Designing a nanobody against protein translation factor SUI1 homolog 1

The target is protein translation factor SUI1 homolog 1, from rosids: MSELDSQVPTAFDPFADANAEDSGAGTKEYVHIRVQQRNGRKSLTTVQGLKKEYSYTKILKDLKKEFCCNGTVVQDSELGQVIQLQGDQRKNVSTFLVQAGLVKKDNIKIHGF

The starting nanobody, numbered sequentially along its chain: EVQLVESGGGLVQPGGSLRLSCAASGFSSFNSYNIGWVRRAPGKGEELVAYFRGYRDSTDYADSVKGRFTISADISKNTAYLQMNSLRVEDTAVYYCAKKTYTFDYDIIHWGQGTLVTVSS

A model of the two together, with the target as the first chain:
Amino acid sequence: MSELDSQVPTAFDPFADANAEDSGAGTKEYVHIRVQQRNGRKSLTTVQGLKKEYSYTKILKDLKKEFCCNGTVVQDSELGQVIQLQGDQRKNVSTFLVQAGLVKKDNIKIHGF
Amino acid sequence: EVQLVESGGGLVQPGGSLRLSCAASGFSSFNSYNIGWVRRAPGKGEELVAYFRGYRDSTDYADSVKGRFTISADISKNTAYLQMNSLRVEDTAVYYCAKKTYTFDYDIIHWGQGTLVTVSS
């Protein structure tokens, strides 16, 4: 009974106007996701550059719950608030940030080894 | 599976109050923060009346409802609420709970079934 060439759904978006100012259209600022090793062999994932209007503690709480990892928010004198997560969480964090509508995928920079 | 279920609609006199609920399921906990209420009055289009952005700790309201409606959320129950006070006849509508989710390729709007609010003498 499929009668049309359906592709990805194009849904009415009642939130479009409310979100337009928040999208950051035209900005070149990026969220940077990095992995680094500290304390011997333990990996640490950092998330830098999220908008300051966001509640980093709520974001961290949900990241820890979703991915069953430890983490903290640290204050950096140059970078501001930075989310730190135990382990290599680069893929998990990037997926989370996009799915939560916090960052578009084109504004994420993932730095590897 | 993603589901949104509204409740709390009904018949109320002008000046009265109602509280709508939207129970969400099938979302991970990080998706329960971004939820809104959209209404459709008879013969009219959709109007976003309230929008809760949990990660920003911010809310937006349509000018027509500011000061009368309050959106809130109980994250532990995955439930959002719309407290509607000082109701007017023009608030008569079907009220839908809606939530936007995102993928790398596209955005998806999830809708509840709607709950009817009738404000009438």
């Amino acid at each position: 009974m499929s009668e049309l060439d359906s592709q990805v759904p194009t849904a009415f978006d009642p939130f479009a106007d409310a979100n337009a100012e928040d999208s950051g259209a035209g900005t070149k600022e990026y969220v940077h996701i990095r992995v680094q090793q500290r304390n011997g062999r333990k990996s640490l994932t950092t998330v830098q550059g999220l908008k300051k209007e966001y509640s980093y503690t709520k974001i961290l709480k949900d990241l820890k719950k979703e991915f069953c990892c430890n983490g903290t928010v640290v204050q950096d004198s140059e970078l501001g608030q930075v989310i730190q997560l135990q382990g290599d969480q680069r893929k998990n964090v990037s997926t989370f940030l996009v799915q939560a509508g916090l960052v578009k995928k084109d504004n994420i920079k993932i730095h590897g080894f | 599976e993603v589901q949104l279920v509204e409740s709390g609609g009904g018949l109320v006199q002008p000046g009265g109050s109602l509280r709508l609920s939207c129970a969400a399921s099938g979302f991970s906990s990080f998706n329960s923060y971004n939820i809104g209420w959209v209404r459709r009055a008879p013969g009219k289009g959709e109007e976003l009346v309230a929008y809760f952005r949990g990660y920003r700790d911010s809310t937006d309201y349509a000018d027509s409802v500011k000061g009368r409606f309050t959106i809130s959320a109980d994250i532990s129950k995955n439930t959002a609420y719309l407290q509607m006070n000082s109701l007017r006849v023009e608030d008569t509508a079907v009220y839908y709970c809606a939530k936007k989710t995102y993928t790398f390729d596209y955005d998806i709007i999830h809708w509840g079934q709607g709950t009817l609010v009738t404000v009438s003498s």

All structures and outcomes here come from computational prediction, not from experiment.

1. Problem: Would Y to L at position 33, together with R to L at position 56, be a gain or a loss for binding? Solution: A predicted gain, and this variant becomes the baseline, the design to beat. Binder position 33 only grazes the target before and after, while L56 rests against target E53 and Y54 as the arginine does. Binder N31 gains a hydrogen bond to target D62, although binder F30 and Y51 lose some contacts. Neither replacement can be credited alone.

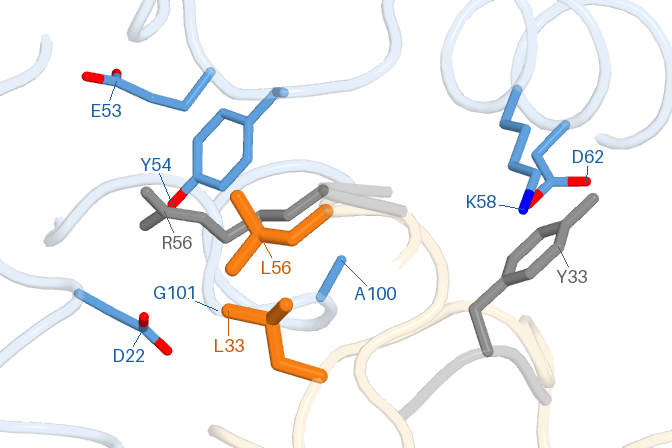
Y to L at position 33 and R to L at position 56, with old side chains gray, new ones orange, and target residues, including E53, Y54 and A100, blue. In every panel, a dashed line is a polar contact in that particular model; the text goes by what most predictions agree on, which may be fewer bonds.

2. Problem: Would a variant with G to R at position 54 outcompete the baseline? Solution: Yes, it is predicted to, and it becomes the new baseline. The CDR2 glycine offers a backbone hydrogen bond to target K58, whereas arginine forms a salt bridge with target D62. That pairing, along with new CDR1 contacts to target E66 and Q99, probably outweighs the like charge of nearby target K61.

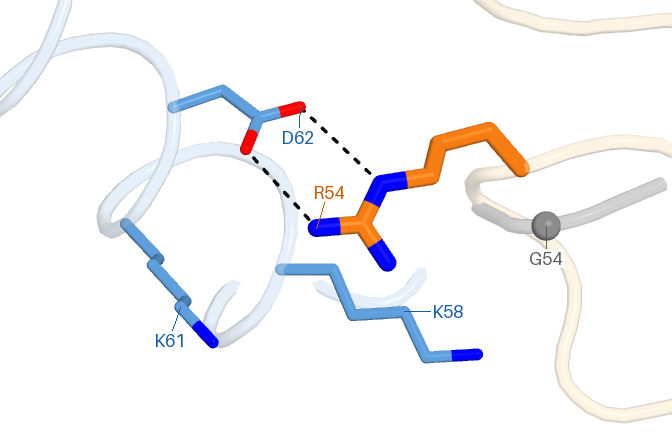
G to R at position 54, with target K58, K61 and D62.

3. Problem: What verdict describes the predicted binding effect of N to F at position 34 plus K to H at position 100? Solution: Decline, and a large one. Binder F34 gains packing against target F15, A18 and N19, but H100 lacks the lysine's salt bridge to target D13, and the nanobody shifts. The added bulk, the lost charge or both could be responsible.

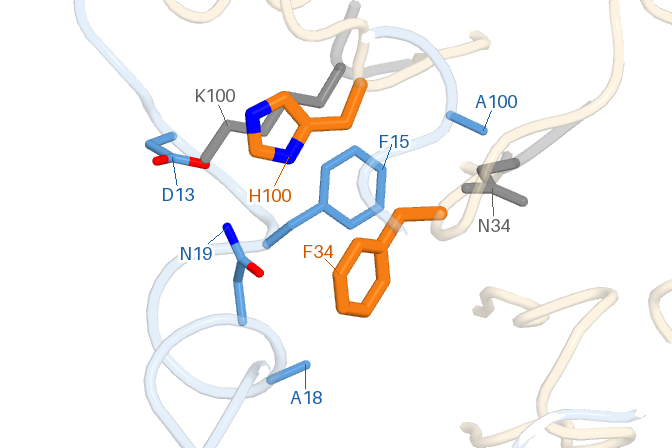
N to F at position 34 and K to H at position 100, with target D13, F15, A18 and N19.

4. Problem: Does Y to N at position 51, combined with D to G at position 57, help or harm binding? Solution: It harms predicted binding. The smaller N51 still meets target F15 but no longer A18, and glycine gives up the salt bridge from binder D57 to target K58. Either CDR2 loss could account for the result.

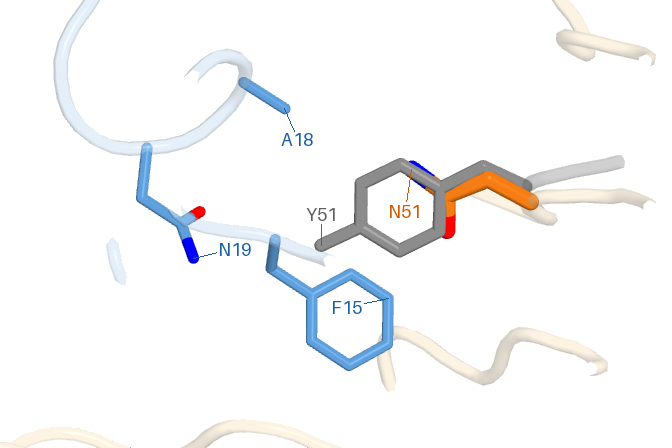
Y to N at position 51, with target F15, A18 and N19.

5. Problem: Would Y to S at position 102 be a gain or a loss? Solution: A predicted loss. The CDR3 tyrosine lies against target Q99 and G101, at the end of a helix, while serine touches target V98 instead. Two CDR1 contacts also disappear. Serine seems a poor substitute for the broad surface of the ring.

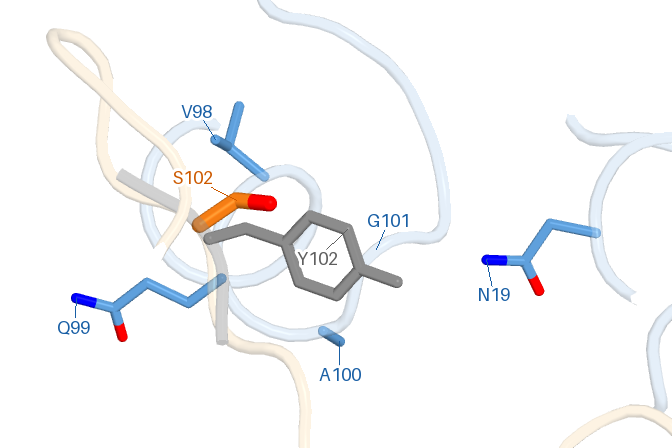
Y to S at position 102, with target V98, Q99 and G101.

6. Problem: Would a variant with Y to F at position 51 outcompete the baseline? Solution: No, it is expected to lose. Tyrosine sits against target F15 and A18, but phenylalanine holds no stable contact, and binder I109 also loses its packing against target F15. The hydroxyl may help seat the ring, although it has no steady hydrogen bond to the target in this baseline.

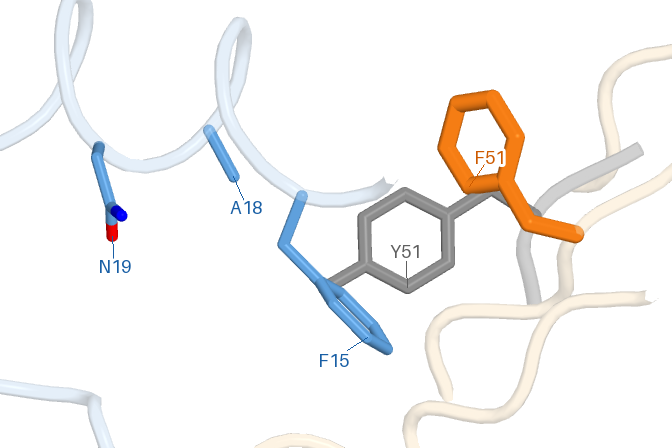
Y to F at position 51, with target F15, A18 and N19.

7. Problem: What is the modelled consequence of L to G at position 56? Solution: Decline. Leucine leans on target E53 and Y54, whereas glycine scarcely reaches E53, and neighbouring binder D57 loses its salt bridge to target K58. Glycine may loosen CDR2 as well as removing packing surface.

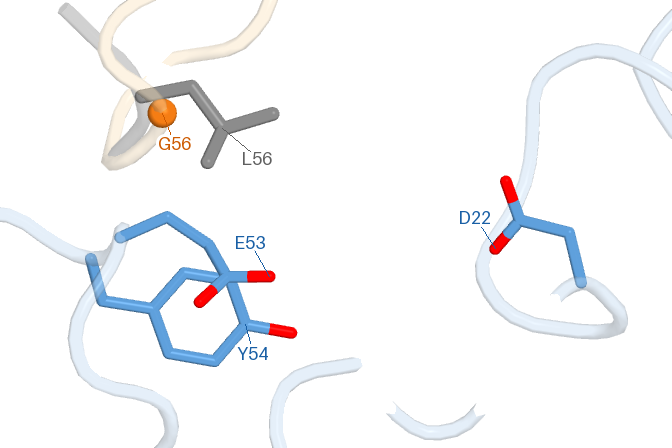
L to G at position 56, with target E53 and Y54.

8. Problem: Does F to H at position 30 help or harm predicted binding? Solution: Neither, really, so the baseline keeps F30. This CDR1 ring nestles among target E66, F67, T95, F96 and Q99, spanning two helices. Histidine gives up target F67 and T95 but adds hydrogen bonds to E66 and Q99, which plausibly compensate.

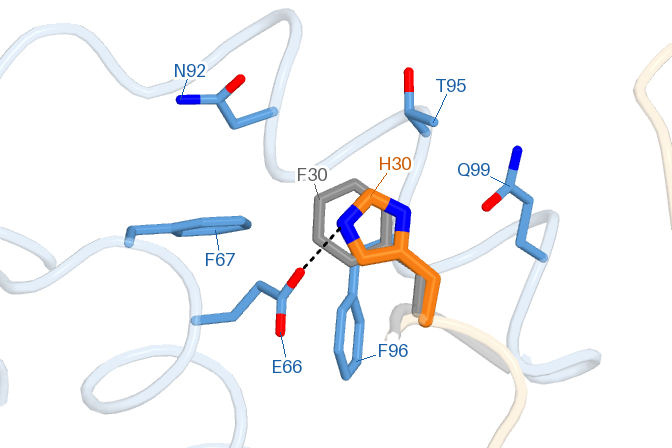
F to H at position 30, with target E66, F67, T95, F96 and Q99.

9. Problem: Would K to F at position 99 be a gain or a loss? Solution: A computed loss. The CDR3 lysine only brushes target F15, and phenylalanine finds no lasting partner, so direct contacts explain little. CDR1 contacts around target E66 and Q99 rearrange, suggesting an indirect effect on loop shape.

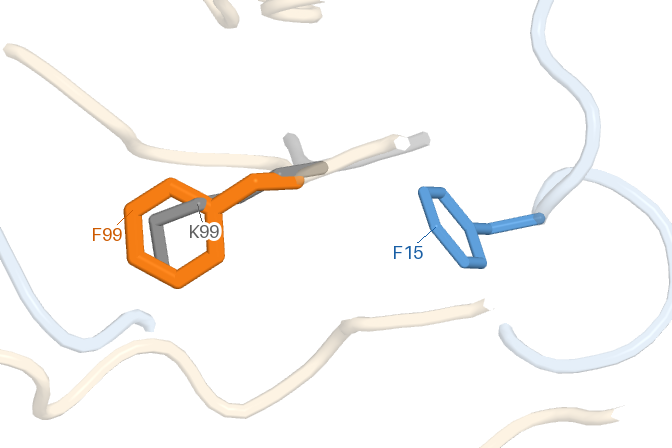
K to F at position 99, with target F15.

10. Problem: Would a variant with Y to T at position 55 outcompete the baseline? Solution: No, it is predicted to lose by a wide margin. This CDR2 tyrosine fits against target K58, I59, D62 and L102, hydrogen bonds to D62, and pairs its backbone with that of target S55. With threonine, the nanobody cannot be placed reliably, which suggests that the tyrosine is an anchor.

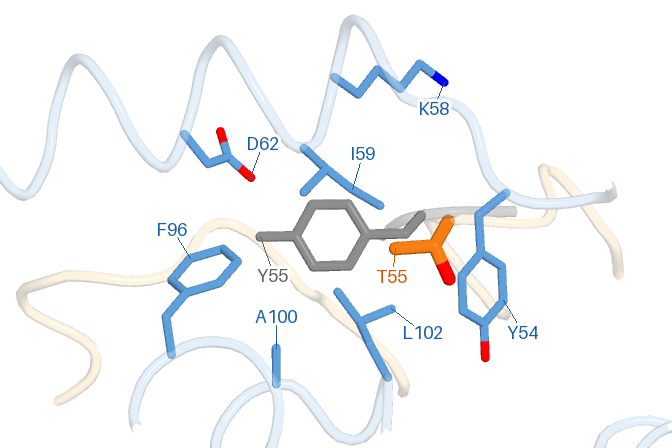
Y to T at position 55, with target K58, I59, D62 and L102.

11. Problem: What verdict describes the predicted effect of F to H at position 30 plus K to L at position 100? Solution: Decline. Leucine loses the lysine's salt bridge to target D13 and its packing against target F15. The nanobody moves, leaving H30 against target F96 alone. Since the histidine is neutral by itself in variant 8, losing binder K100 is the likelier cause.

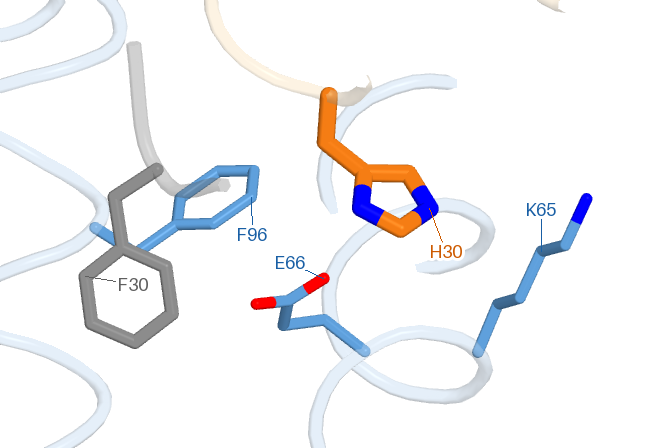
F to H at position 30, with the old binder laid onto the new pose beside target K65, E66 and F96.

12. Problem: Does Y to S at position 55 help or harm binding? Solution: It greatly harms predicted binding. No dependable arrangement of the complex emerges. Serine has a hydroxyl, but presumably cannot reach target D62 as tyrosine does, or fill the space beside target I59 and L102.

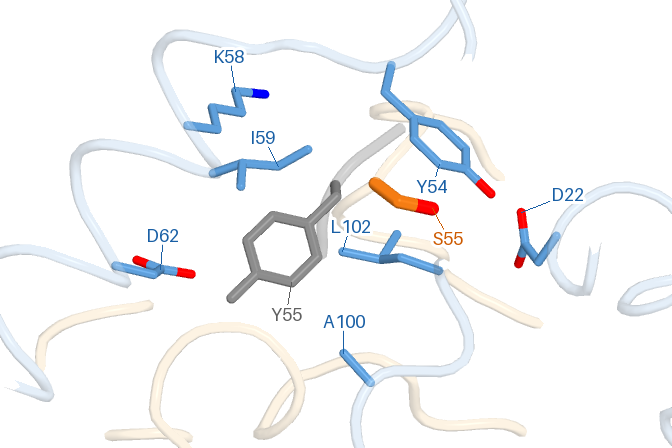
Y to S at position 55, with target K58, I59, D62 and L102.

13. Problem: Would L to F at position 33 be a gain or a loss? Solution: A predicted gain, and F33 joins the baseline. Neither side chain touches the target consistently, so direct contact does not explain it. Binder S32 gains packing against target A100, while binder S28 loses a hydrogen bond to target Q99. The ring may act by shaping CDR1.

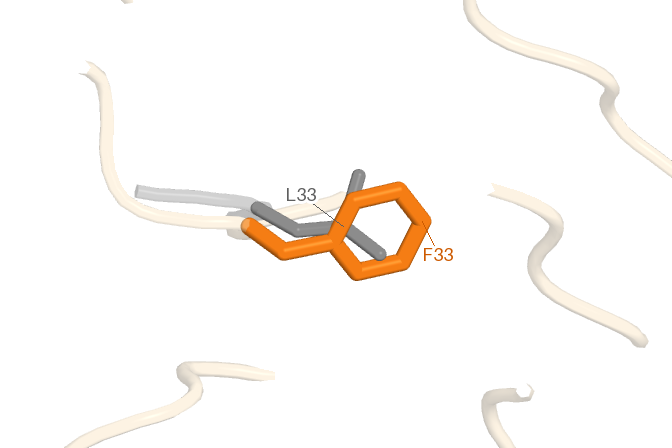
L to F at position 33, with no target residue near enough to be drawn.

14. Problem: Would a variant with N to Y at position 31 outcompete the baseline? Solution: No, it is expected to lose. Asparagine hydrogen bonds to the backbone of target Q99, while tyrosine lies against target D62, E66 and F96. Meanwhile binder F30 loses its packing against target T95 and Q99 and its backbone bond to target A100. The new ring appears to unsettle its neighbour.

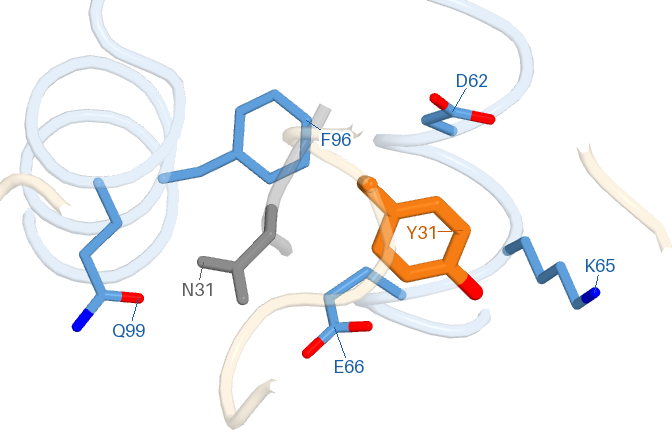
N to Y at position 31, with target D62, E66, F96 and Q99.

15. Problem: What is the modelled consequence of Y to T at position 55, now that the baseline carries F33? Solution: Decline, again a large one. As in variant 10, the nanobody has no trustworthy placement. The altered CDR1 apparently cannot make up for the tyrosine's contacts around target I59 and D62.

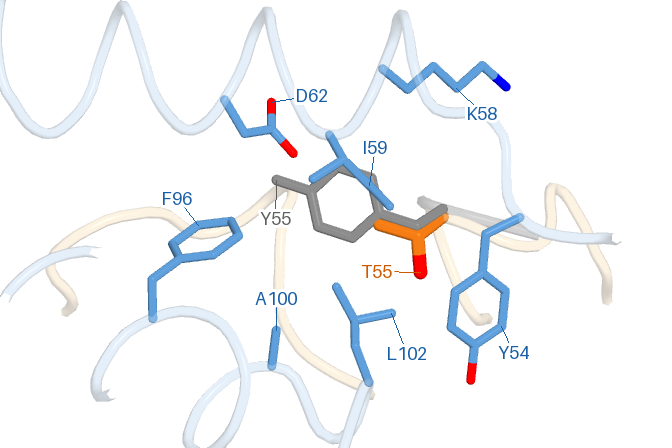
Y to T at position 55, shown beside target K58, I59, D62 and L102.

16. Problem: Does S to M at position 32 help or harm binding? Solution: It harms predicted binding. Serine sits against target A100 and hydrogen bonds to its backbone, whereas methionine makes no persistent contact. Binder F30 also loses several contacts, and gains in the other loops do not appear to compensate. A small polar residue seems to suit this close approach.

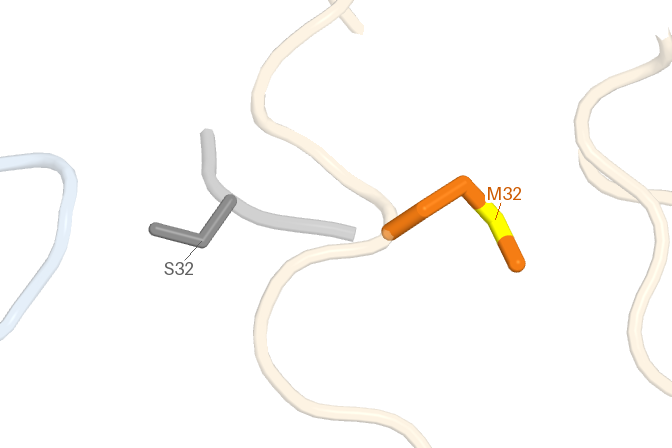
S to M at position 32, with the old binder laid onto the new pose and no target residue near enough to be drawn.

17. Problem: Would Y to R at position 102, together with F to Y at position 104, be a gain or a loss? Solution: A computed loss. Binder R102 keeps contact with target G101 but not Q99, and Y104 only skims target V98 and K105, where phenylalanine packs against K105. Variant 5 makes the missing Y102 a plausible cause, but the two replacements are not separated here.

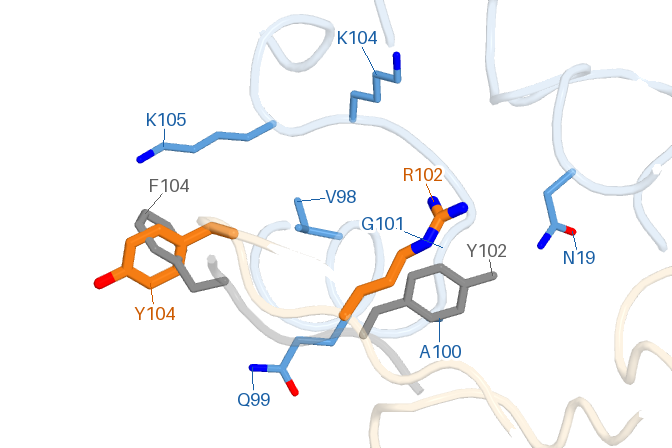
Y to R at position 102 and F to Y at position 104, with target V98, Q99, G101 and K105.

18. Problem: Would a variant with F to E at position 104 outcompete the baseline? Solution: Plausibly not; they are predicted to be evenly matched, and F104 stays. Glutamate preserves the packing against target K105 and adds a salt bridge to it. Such a pair may bring little net benefit, because both charges must shed some water to meet.

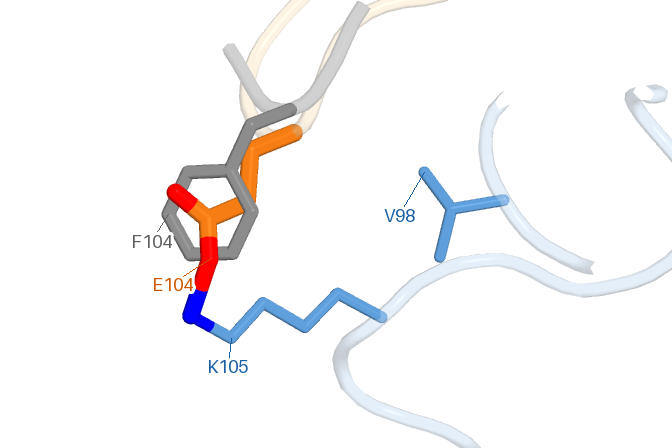
F to E at position 104, with target V98 and K105.

19. Problem: What verdict describes the predicted effect of Y to R at position 55? Solution: Decline, and a steep one. The complex cannot be modelled with confidence. Arginine is long and could in principle pair with target D62, but it lacks an aromatic ring for target I59 and L102 and would bring positive charge near target K58. Size alone seems insufficient.

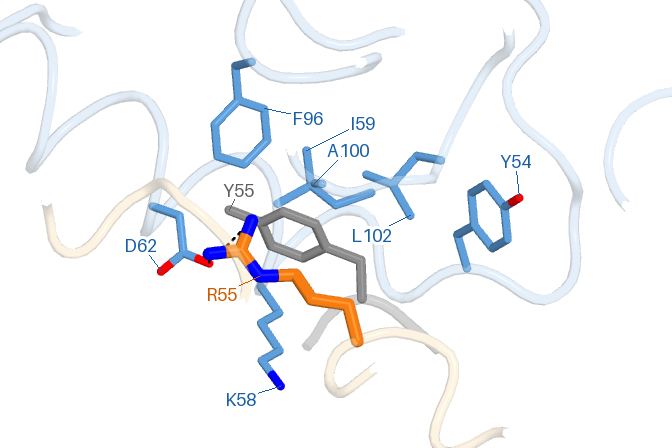
Y to R at position 55, with target K58, I59, D62 and L102.

The best design overall is variant 13: EVQLVESGGGLVQPGGSLRLSCAASGFSSFNSFNIGWVRRAPGKGEELVAYFRRYLDSTDYADSVKGRFTISADISKNTAYLQMNSLRVEDTAVYYCAKKTYTFDYDIIHWGQGTLVTVSS

Relative to the start, it carries Y to F at position 33, G to R at position 54 and R to L at position 56, and its predicted binding is far better.

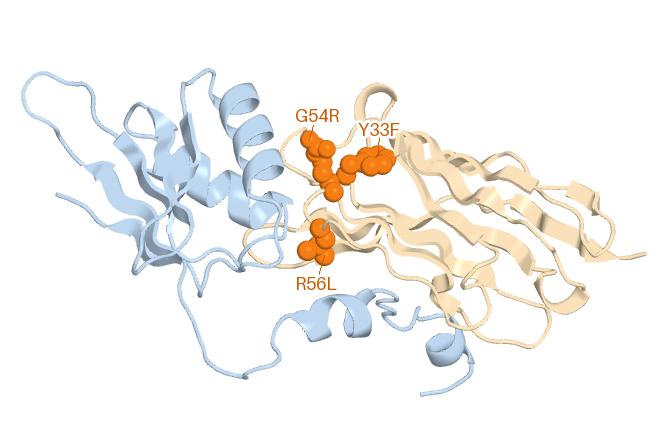
The whole final complex, with the target pale blue, the binder pale orange and the side chains that differ from the start as orange spheres.

What does this target want from a binder? Above all, the predictions favor tyrosine at binder position 55, with a ring for target I59 and L102 and a hydroxyl for target D62. Around it in CDR2, they favor R54 to pair with target D62, L56 to cover target E53 and Y54, and Y51 against target F15 and A18. Keeping the salt bridges from binder D57 to target K58 and from binder K100 to target D13 also looks advisable, though that evidence comes from paired replacements.

In CDR1, the predictions favor a ring at position 30, either phenylalanine or histidine, small polar residues at 31 and 32, and phenylalanine at 33, probably as indirect support. In CDR3, they favor tyrosine at 102 and accept phenylalanine or glutamate at 104. Binder framework residues V38, E46, L48 and W111 cover target F12, P14 and F15, but no variant tests them.

The predictions argue against replacing binder Y55, trimming the side chains at 51, 56 or 102, and adding bulk at 31, 32 or 99. A new contact is not expected to help if it displaces better ones nearby.